# Sequence changes in a minibinder against a DUF2147 domain-containing protein

Target, a DUF2147 domain-containing protein: MKKYLLLILFSFYSVHSFASDKLHGSVWKTIDDATNQPRALVRFNQDKNGNLSANIEKILVPSEANKCTMCEGTYKNKSLVGLTIVKNLKSVGQNKYDKGSILDPQSDKTYRFSLTVSPDGEKLTARGYIGISAIGRNQTWYRVK

Starting binder: SEEEERKEFIELLEWELENMNRIYERFKKKDPEKAEKVMNGWLGPFGAIYKDLKKYLKKLRAQ

Predicted complex (target, then binder):
Amino acid sequence: MKKYLLLILFSFYSVHSFASDKLHGSVWKTIDDATNQPRALVRFNQDKNGNLSANIEKILVPSEANKCTMCEGTYKNKSLVGLTIVKNLKSVGQNKYDKGSILDPQSDKTYRFSLTVSPDGEKLTARGYIGISAIGRNQTWYRVK
Amino acid sequence: SEEEERKEFIELLEWELENMNRIYERFKKKDPEKAEKVMNGWLGPFGAIYKDLKKYLKKLRAQ
């Protein structure tokens, strides 16, 4: 009877030790590749299905409005802080993520989204693209947390 | 077939180009002084992607 109690406790620890994705809870400084200016801090979150999203946590450009004045639909004139810009991102390999979407609040354009985290975990290469990744642009984001 | 896949891919890219044209025209009509900001974007240069899409479509159609 004592032997079975130890096995049950060990099983509970194994279930509770299931690790979330490396991106979950991380915060990244986004860099606009056209201007080389920091724009925002974004936080990644993982849902119970393992899919990743990211929301704007802070705006780093002092002259930018704090609302999505360029957006249409449900985000029209909503606060930029708290806005989810990355949705449905999936882990597809070691440090590689794909099949997501990213909203650009300045153009109201949603792109397909992929990213690769550097081996040291301090940078990521984000790619917004159309079609099968042939048409797109890369940005480097820098880990803050 | 290759020809059917190529045609479907061209149609996808044409839809994306039309969508980007609608976005740009909406901003130009609503706030023409800010239309140029749309071309630069937050998370990717809308204008650069738009130009690349037009070039790529032109190349695909010429084949």

All structures, and the effect of every sequence change, were inferred from computational predictions rather than measured.

## 1. F9L

Our calculations indicated that F9L strongly favored complex formation with the target. In helix 1 of the binder, leucine rested against target I132 just as phenylalanine had. Binder L12 gained a contact with target G131, while binder K30 moved away from both its salt bridge partner, target E72, and the like charge of target K76. The smaller side chain may have let the helix settle closer to the target's G131–I132 loop. This mutant became the parent sequence, the basis for further changes.

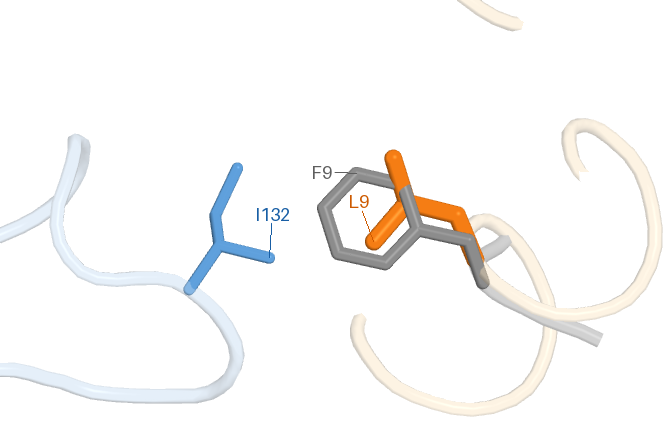
F9L beside target I132, with the old side chain in gray, the new one in orange and the target in blue. Throughout, dashed lines are the polar contacts of just the one model drawn; the text counts only contacts that most of the models share.

## 2. E16V

Checked in silico, E16V looked like a major downgrade. The helix 1 glutamate had formed a salt bridge with target K109 and lain against target I130. Valine is short and uncharged, so it could not supply that ion pair, which may explain why the mutant could not be placed reliably on the target. E16 was retained.

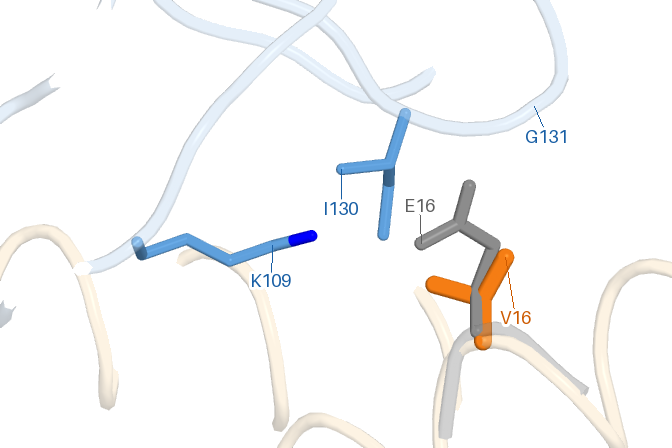
E16V overlaid on the parent's pose, with target K109, I130 and G131.

## 3. L9F, W42L and G44R

Relative to the parent sequence, the mutant with L9F, W42L and G44R was predicted to bind far worse. It had no dependable docked position and was dropped. In the parent's loop, W42 had only grazed target A34, and G44 had grazed target D104 and Q106. L9F reversed a favorable change, and replacing flexible glycine with bulky arginine may have strained the loop, but the three effects could not be separated.

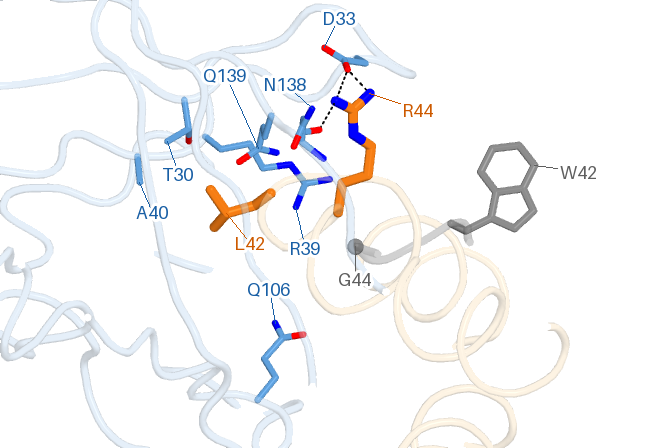
G44R and W42L, with target residues including D33, R39, A40 and Q106.

## 4. F46S

The calculations showed F46S strongly disfavoring complex formation. The phenylalanine, in helix 3, had covered target S107 and K109, whereas serine made no lasting contact. The binder shifted, and its M20, P45 and I49 lost contacts with target K109, R137 and Y111, respectively. The large ring therefore appeared to seat the surrounding interface, and it was kept.

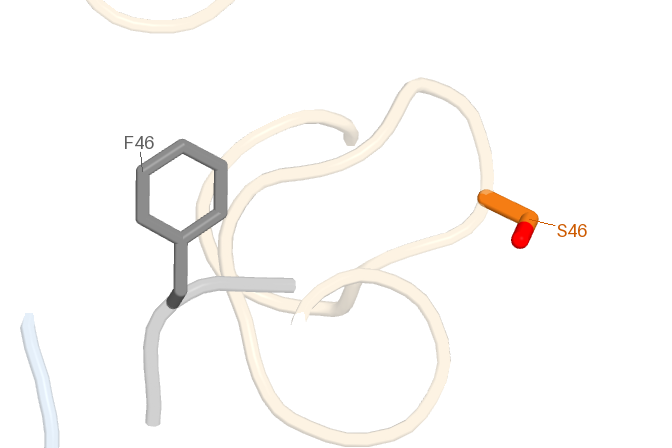
F46S, with the parent binder overlaid on the mutant's pose.

## 5. N19E, W42S and Y56K

In silico, the combination of N19E, W42S and Y56K looked like an upgrade. In helix 1, N19 had scarcely reached target K109, but glutamate formed a salt bridge with it. Loop residue 42 still only brushed target A34. In helix 3, K56 kept the tyrosine's contact with target I135 but not with I132. A second acid beside target K109 was a plausible source of the gain, although it was not tested alone. All three changes entered the parent sequence.

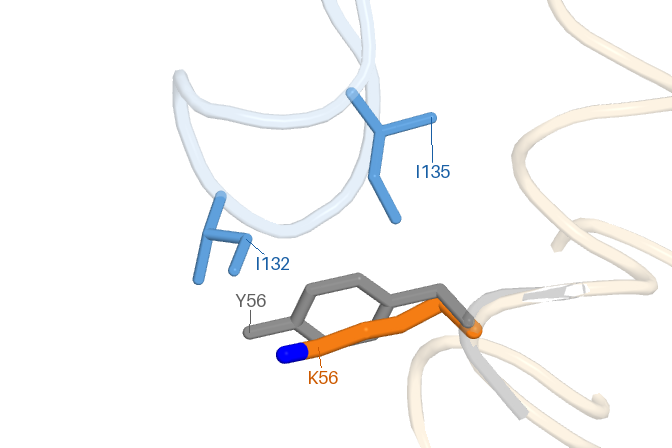
Y56K beside target I132 and I135.

## 6. F27N

F27N was predicted to bind far better than the parent sequence. The helix 1 phenylalanine had leaned on target M70, Q106 and S107. Asparagine kept the M70 contact and hydrogen bonded to the S107 backbone. Binder K30 gained a salt bridge with target E72 and hydrogen bonds to the backbone of target M70 and C71, while binder R26 lost its bond to the M70 backbone. A small amide probably suited the exposed backbone of these loops better than a bulky ring. F27N was carried forward.

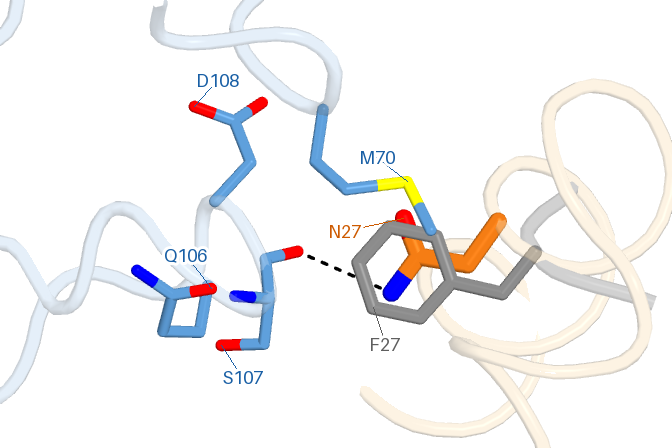
F27N among target M70, Q106, S107 and D108.

## 7. I23Y

Our calculations indicated that I23Y disfavored complex formation. In helix 1, tyrosine preserved the isoleucine's contact with target K109 and also reached D108, and binder V38 gained target Q106. However, binder E16 lost its salt bridge to target K109, and binder L12 and L13 came away from target G131 and I135. The larger ring may have levered the earlier part of the helix off the surface. I23 was retained.

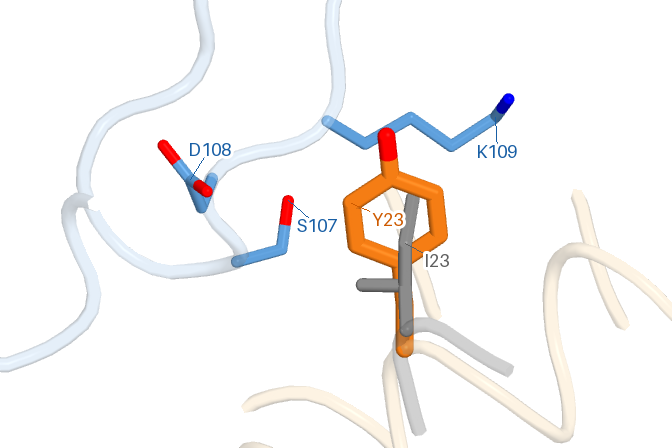
I23Y beside target S107, D108 and K109.

## 8. F46Y

Evaluated computationally, F46Y made little difference. Tyrosine lay against target S107 and K109 as phenylalanine had, although binder A48 lost its contact with target R137. Together with F46S, this suggested that the aromatic ring mattered and that an added hydroxyl was merely tolerated. The parent sequence was unchanged.

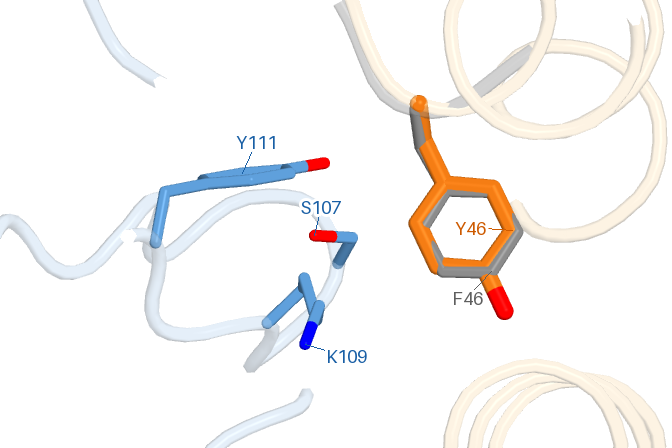
F46Y beside target S107, K109 and Y111.

## 9. L9F, K30G and L43F

Compared with the parent sequence, the mutant with L9F, K30G and L43F was expected to bind worse. Glycine removed all the contacts of binder K30 with target M70, C71 and E72. Binder F9 met target S133, whereas leucine had skimmed I132, and loop residue 43 stayed against target Q106. Binder A48 lost target R137. The return of F9, or a helix loosened by glycine, could have contributed, but no change was isolated here and none was kept.

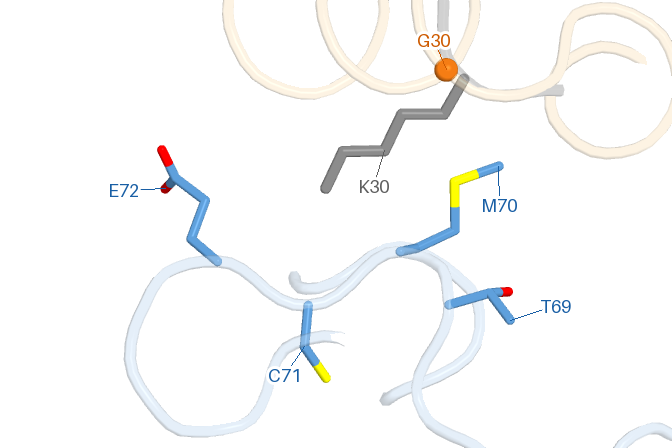
K30G near target T69, M70, C71 and E72.

## 10. E19D, K56Y and L57I

By our calculations, E19D, K56Y and L57I were together neutral toward complex formation. Binder D19 maintained the salt bridge with target K109, suggesting that charge mattered more than length there. In helix 3, Y56 touched target I132 as well as I135, and neither residue at position 57 engaged the target consistently. Binder A48 again lost target R137. The changes were not adopted.

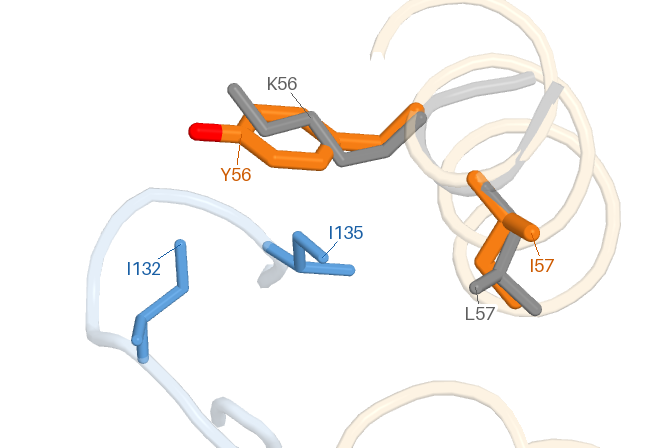
K56Y and L57I, with target I132 and I135.

## 11. L12H, R26Y and A48Y

Modelled together, L12H, R26Y and A48Y looked like a severe downgrade. In the parent, L12 had contacted target G131, R26 had formed salt bridges with target E72 and D108, and A48 had sat against target R137. No credible complex emerged for the mutant, which was discarded. Lost charge pairing at position 26, added polarity at 12 and crowding at 48 were all possible causes.

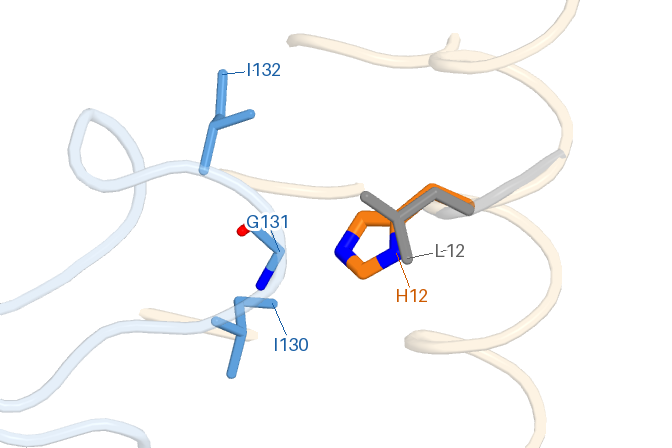
L12H overlaid on the parent's pose, with target I130, G131 and I132.

## 12. L9Y, L13V and K34T

The mutant with L9Y, L13V and K34T was predicted to bind more weakly than the parent sequence. Binder Y9 made fuller contact with target I132, but the shorter V13 no longer reached target I135. In helix 2, T34 kept target M70 while losing the lysine's packing and hydrogen bond with target Q106. Contacts also rearranged elsewhere: binder V38 moved from target S107 to Q106, for example, and binder L12 and I49 lost target G131 and G136. The decline could not be assigned to one change, and none was retained.

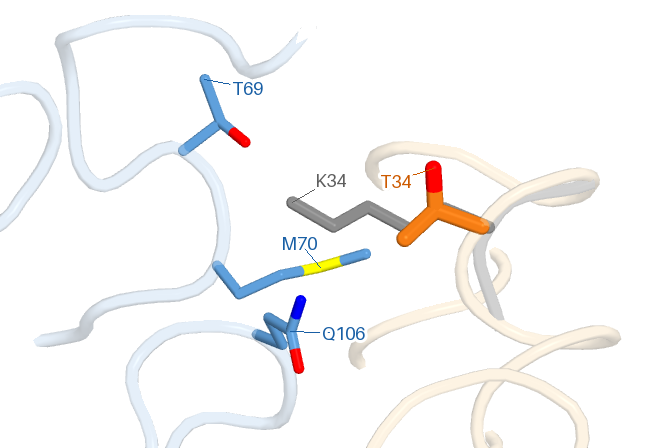
K34T near target T69, M70 and Q106.

## 13. K56Y

The calculations found K56Y alone to be neutral toward complex formation. Tyrosine kept the lysine's contact with target I135 and added I132, without evident benefit. This hinted that the gain in mutant 5 came from N19E, W42S or both, although the sequence background had since changed. K56 remained in the parent sequence.

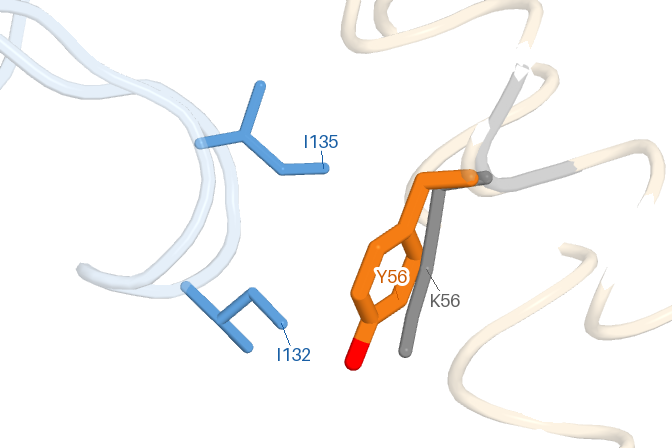
K56Y beside target I132 and I135.

## 14. K30N

Checked in silico, K30N looked like an even trade. Asparagine gave up the lysine's contacts with target M70, C71 and E72 and hydrogen bonded to target K76 instead. Binder D31 picked up target T69 and M70, and binder N27 settled against target S107, while binder A48 lost target R137. The lysine's interactions thus seemed replaceable by other contacts along this loop. The change was not kept.

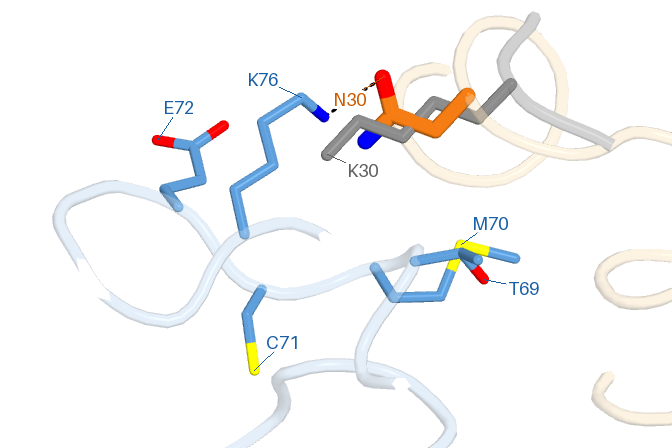
K30N near target M70, C71, E72 and K76.

## 15. I49N, D52M and L53E

Relative to the parent sequence, I49N, D52M and L53E gave much poorer predicted binding. In helix 3, I49 had nestled among target Y111, I130, G136 and R137, D52 had paired with target R137, and L53 had covered target I130 and I135. The mutant lacked a well-defined binding mode and was rejected. It put polar groups against a largely nonpolar patch and removed a salt bridge, either of which could have been responsible.

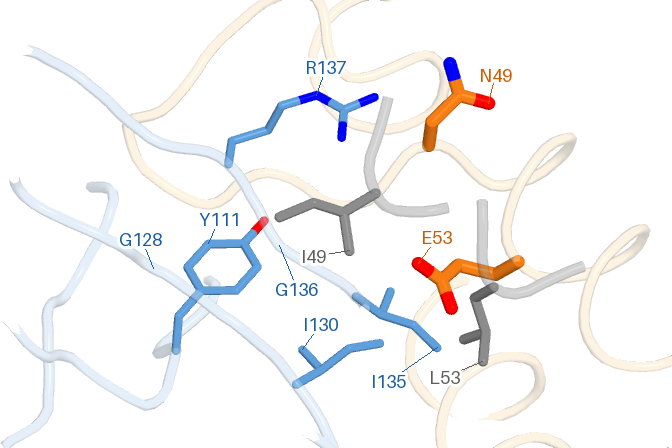
I49N and L53E overlaid on the parent's pose, with target residues including Y111, I130, I135 and R137.

## 16. M20L

Our calculations indicated that M20L neither favored nor disfavored complex formation. Both side chains lay against target K109 from helix 1, consistent with a site that accepts a medium-sized nonpolar residue. Binder E16 gained a hydrogen bond to the target G131 backbone, and binder N27 gained packing with target S107, with no net advantage. M20 was retained.

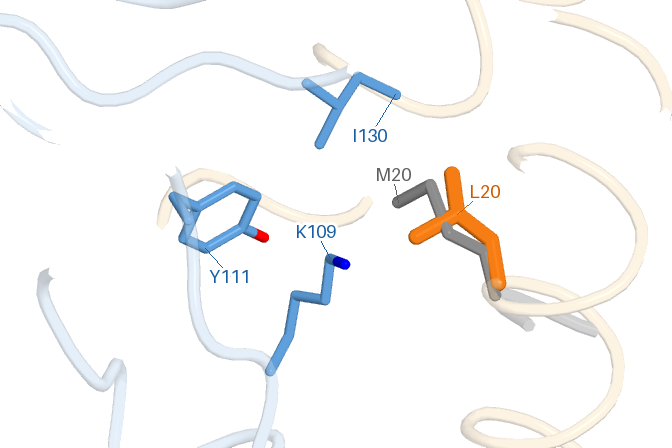
M20L near target K109, Y111 and I130.

## 17. E16L, A48E and I49R

In the modelling, E16L, A48E and I49R together looked like a large step down. No trustworthy placement was obtained, and the mutant was set aside. E16L removed a salt bridge to target K109, as E16V had. In helix 3, A48E put a longer side chain beside target R137, and I49R introduced a positive charge where isoleucine had touched both that arginine and target Y111 and I130. Their individual costs were unresolved.

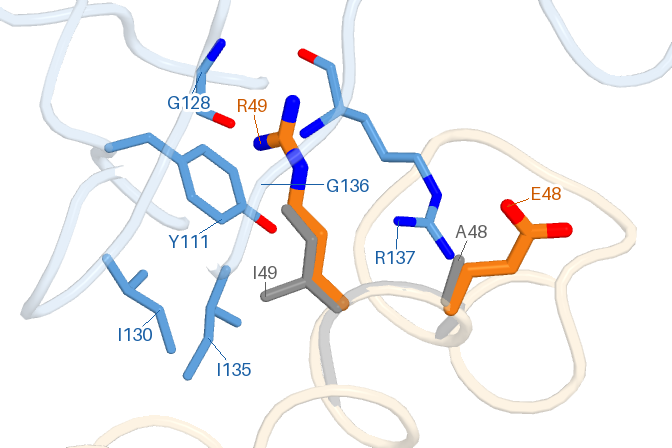
I49R and A48E overlaid on the parent's pose, with target residues including Y111, I130, G136 and R137.

## 18. L12M

L12M was predicted to bind about as well as the parent sequence. Methionine took over the leucine's contact with target G131, suggesting that either nonpolar side chain could serve at this helix 1 position. Binder A48 lost target R137 at no apparent cost. The change was not adopted.

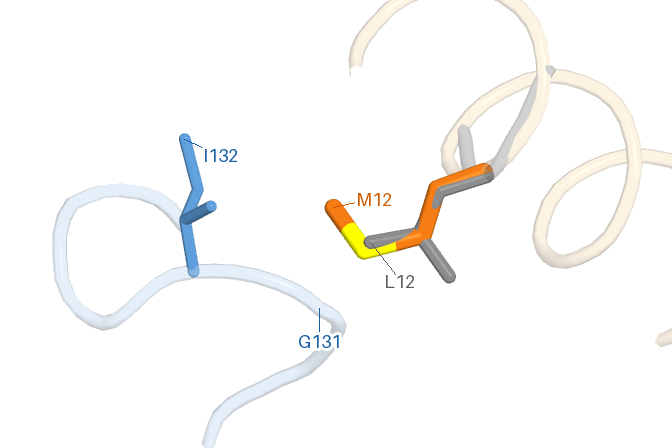
L12M beside target G131 and I132.

## The final design and what the predictions favored

The best design was mutant 6, which carried F9L, N19E, F27N, W42S and Y56K. Its interface was predicted with confidence, and it ranked far above the starting binder.

Final binder: SEEEERKELIELLEWELEEMNRIYERNKKKDPEKAEKVMNGSLGPFGAIYKDLKKKLKKLRAQ

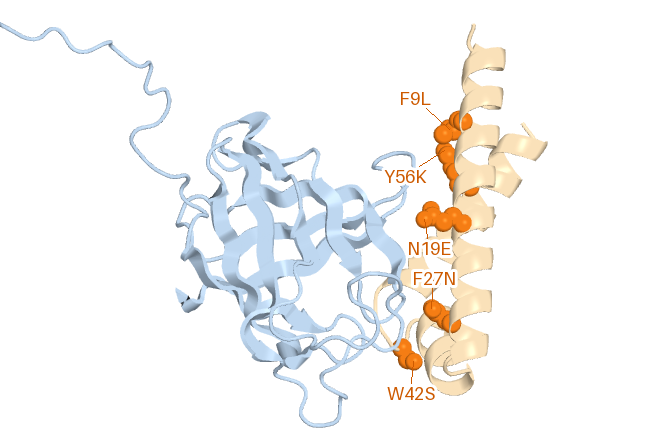
The final complex, with the target in pale blue, the binder in pale orange and the side chains that differ from the start as orange spheres.

The predictions favored a binder that surrounded target K109 with acids at positions 16 and 19, medium-sized nonpolar residues at 20 and 23, and an aromatic ring at 46. Nonpolar L12, L13, I49 and L53 covered the target surface formed by Y111 and residues 130–137. Binder D52 paired with target R137, and binder R26 with target E72 and D108, although neither was varied alone. The clearest single gains came from leucine at binder position 9 and from asparagine at 27, which hydrogen bonded to the target S107 backbone. F46Y, K56Y, K30N, M20L and L12M were each tolerated.

The predictions argued against removing the acid at binder position 16, replacing the ring at 46 with a small polar residue, or placing bulky aromatics at 9, 23 or 27. Polar or charged residues at 49 and 53 also appeared best avoided, though that evidence came only from combined changes.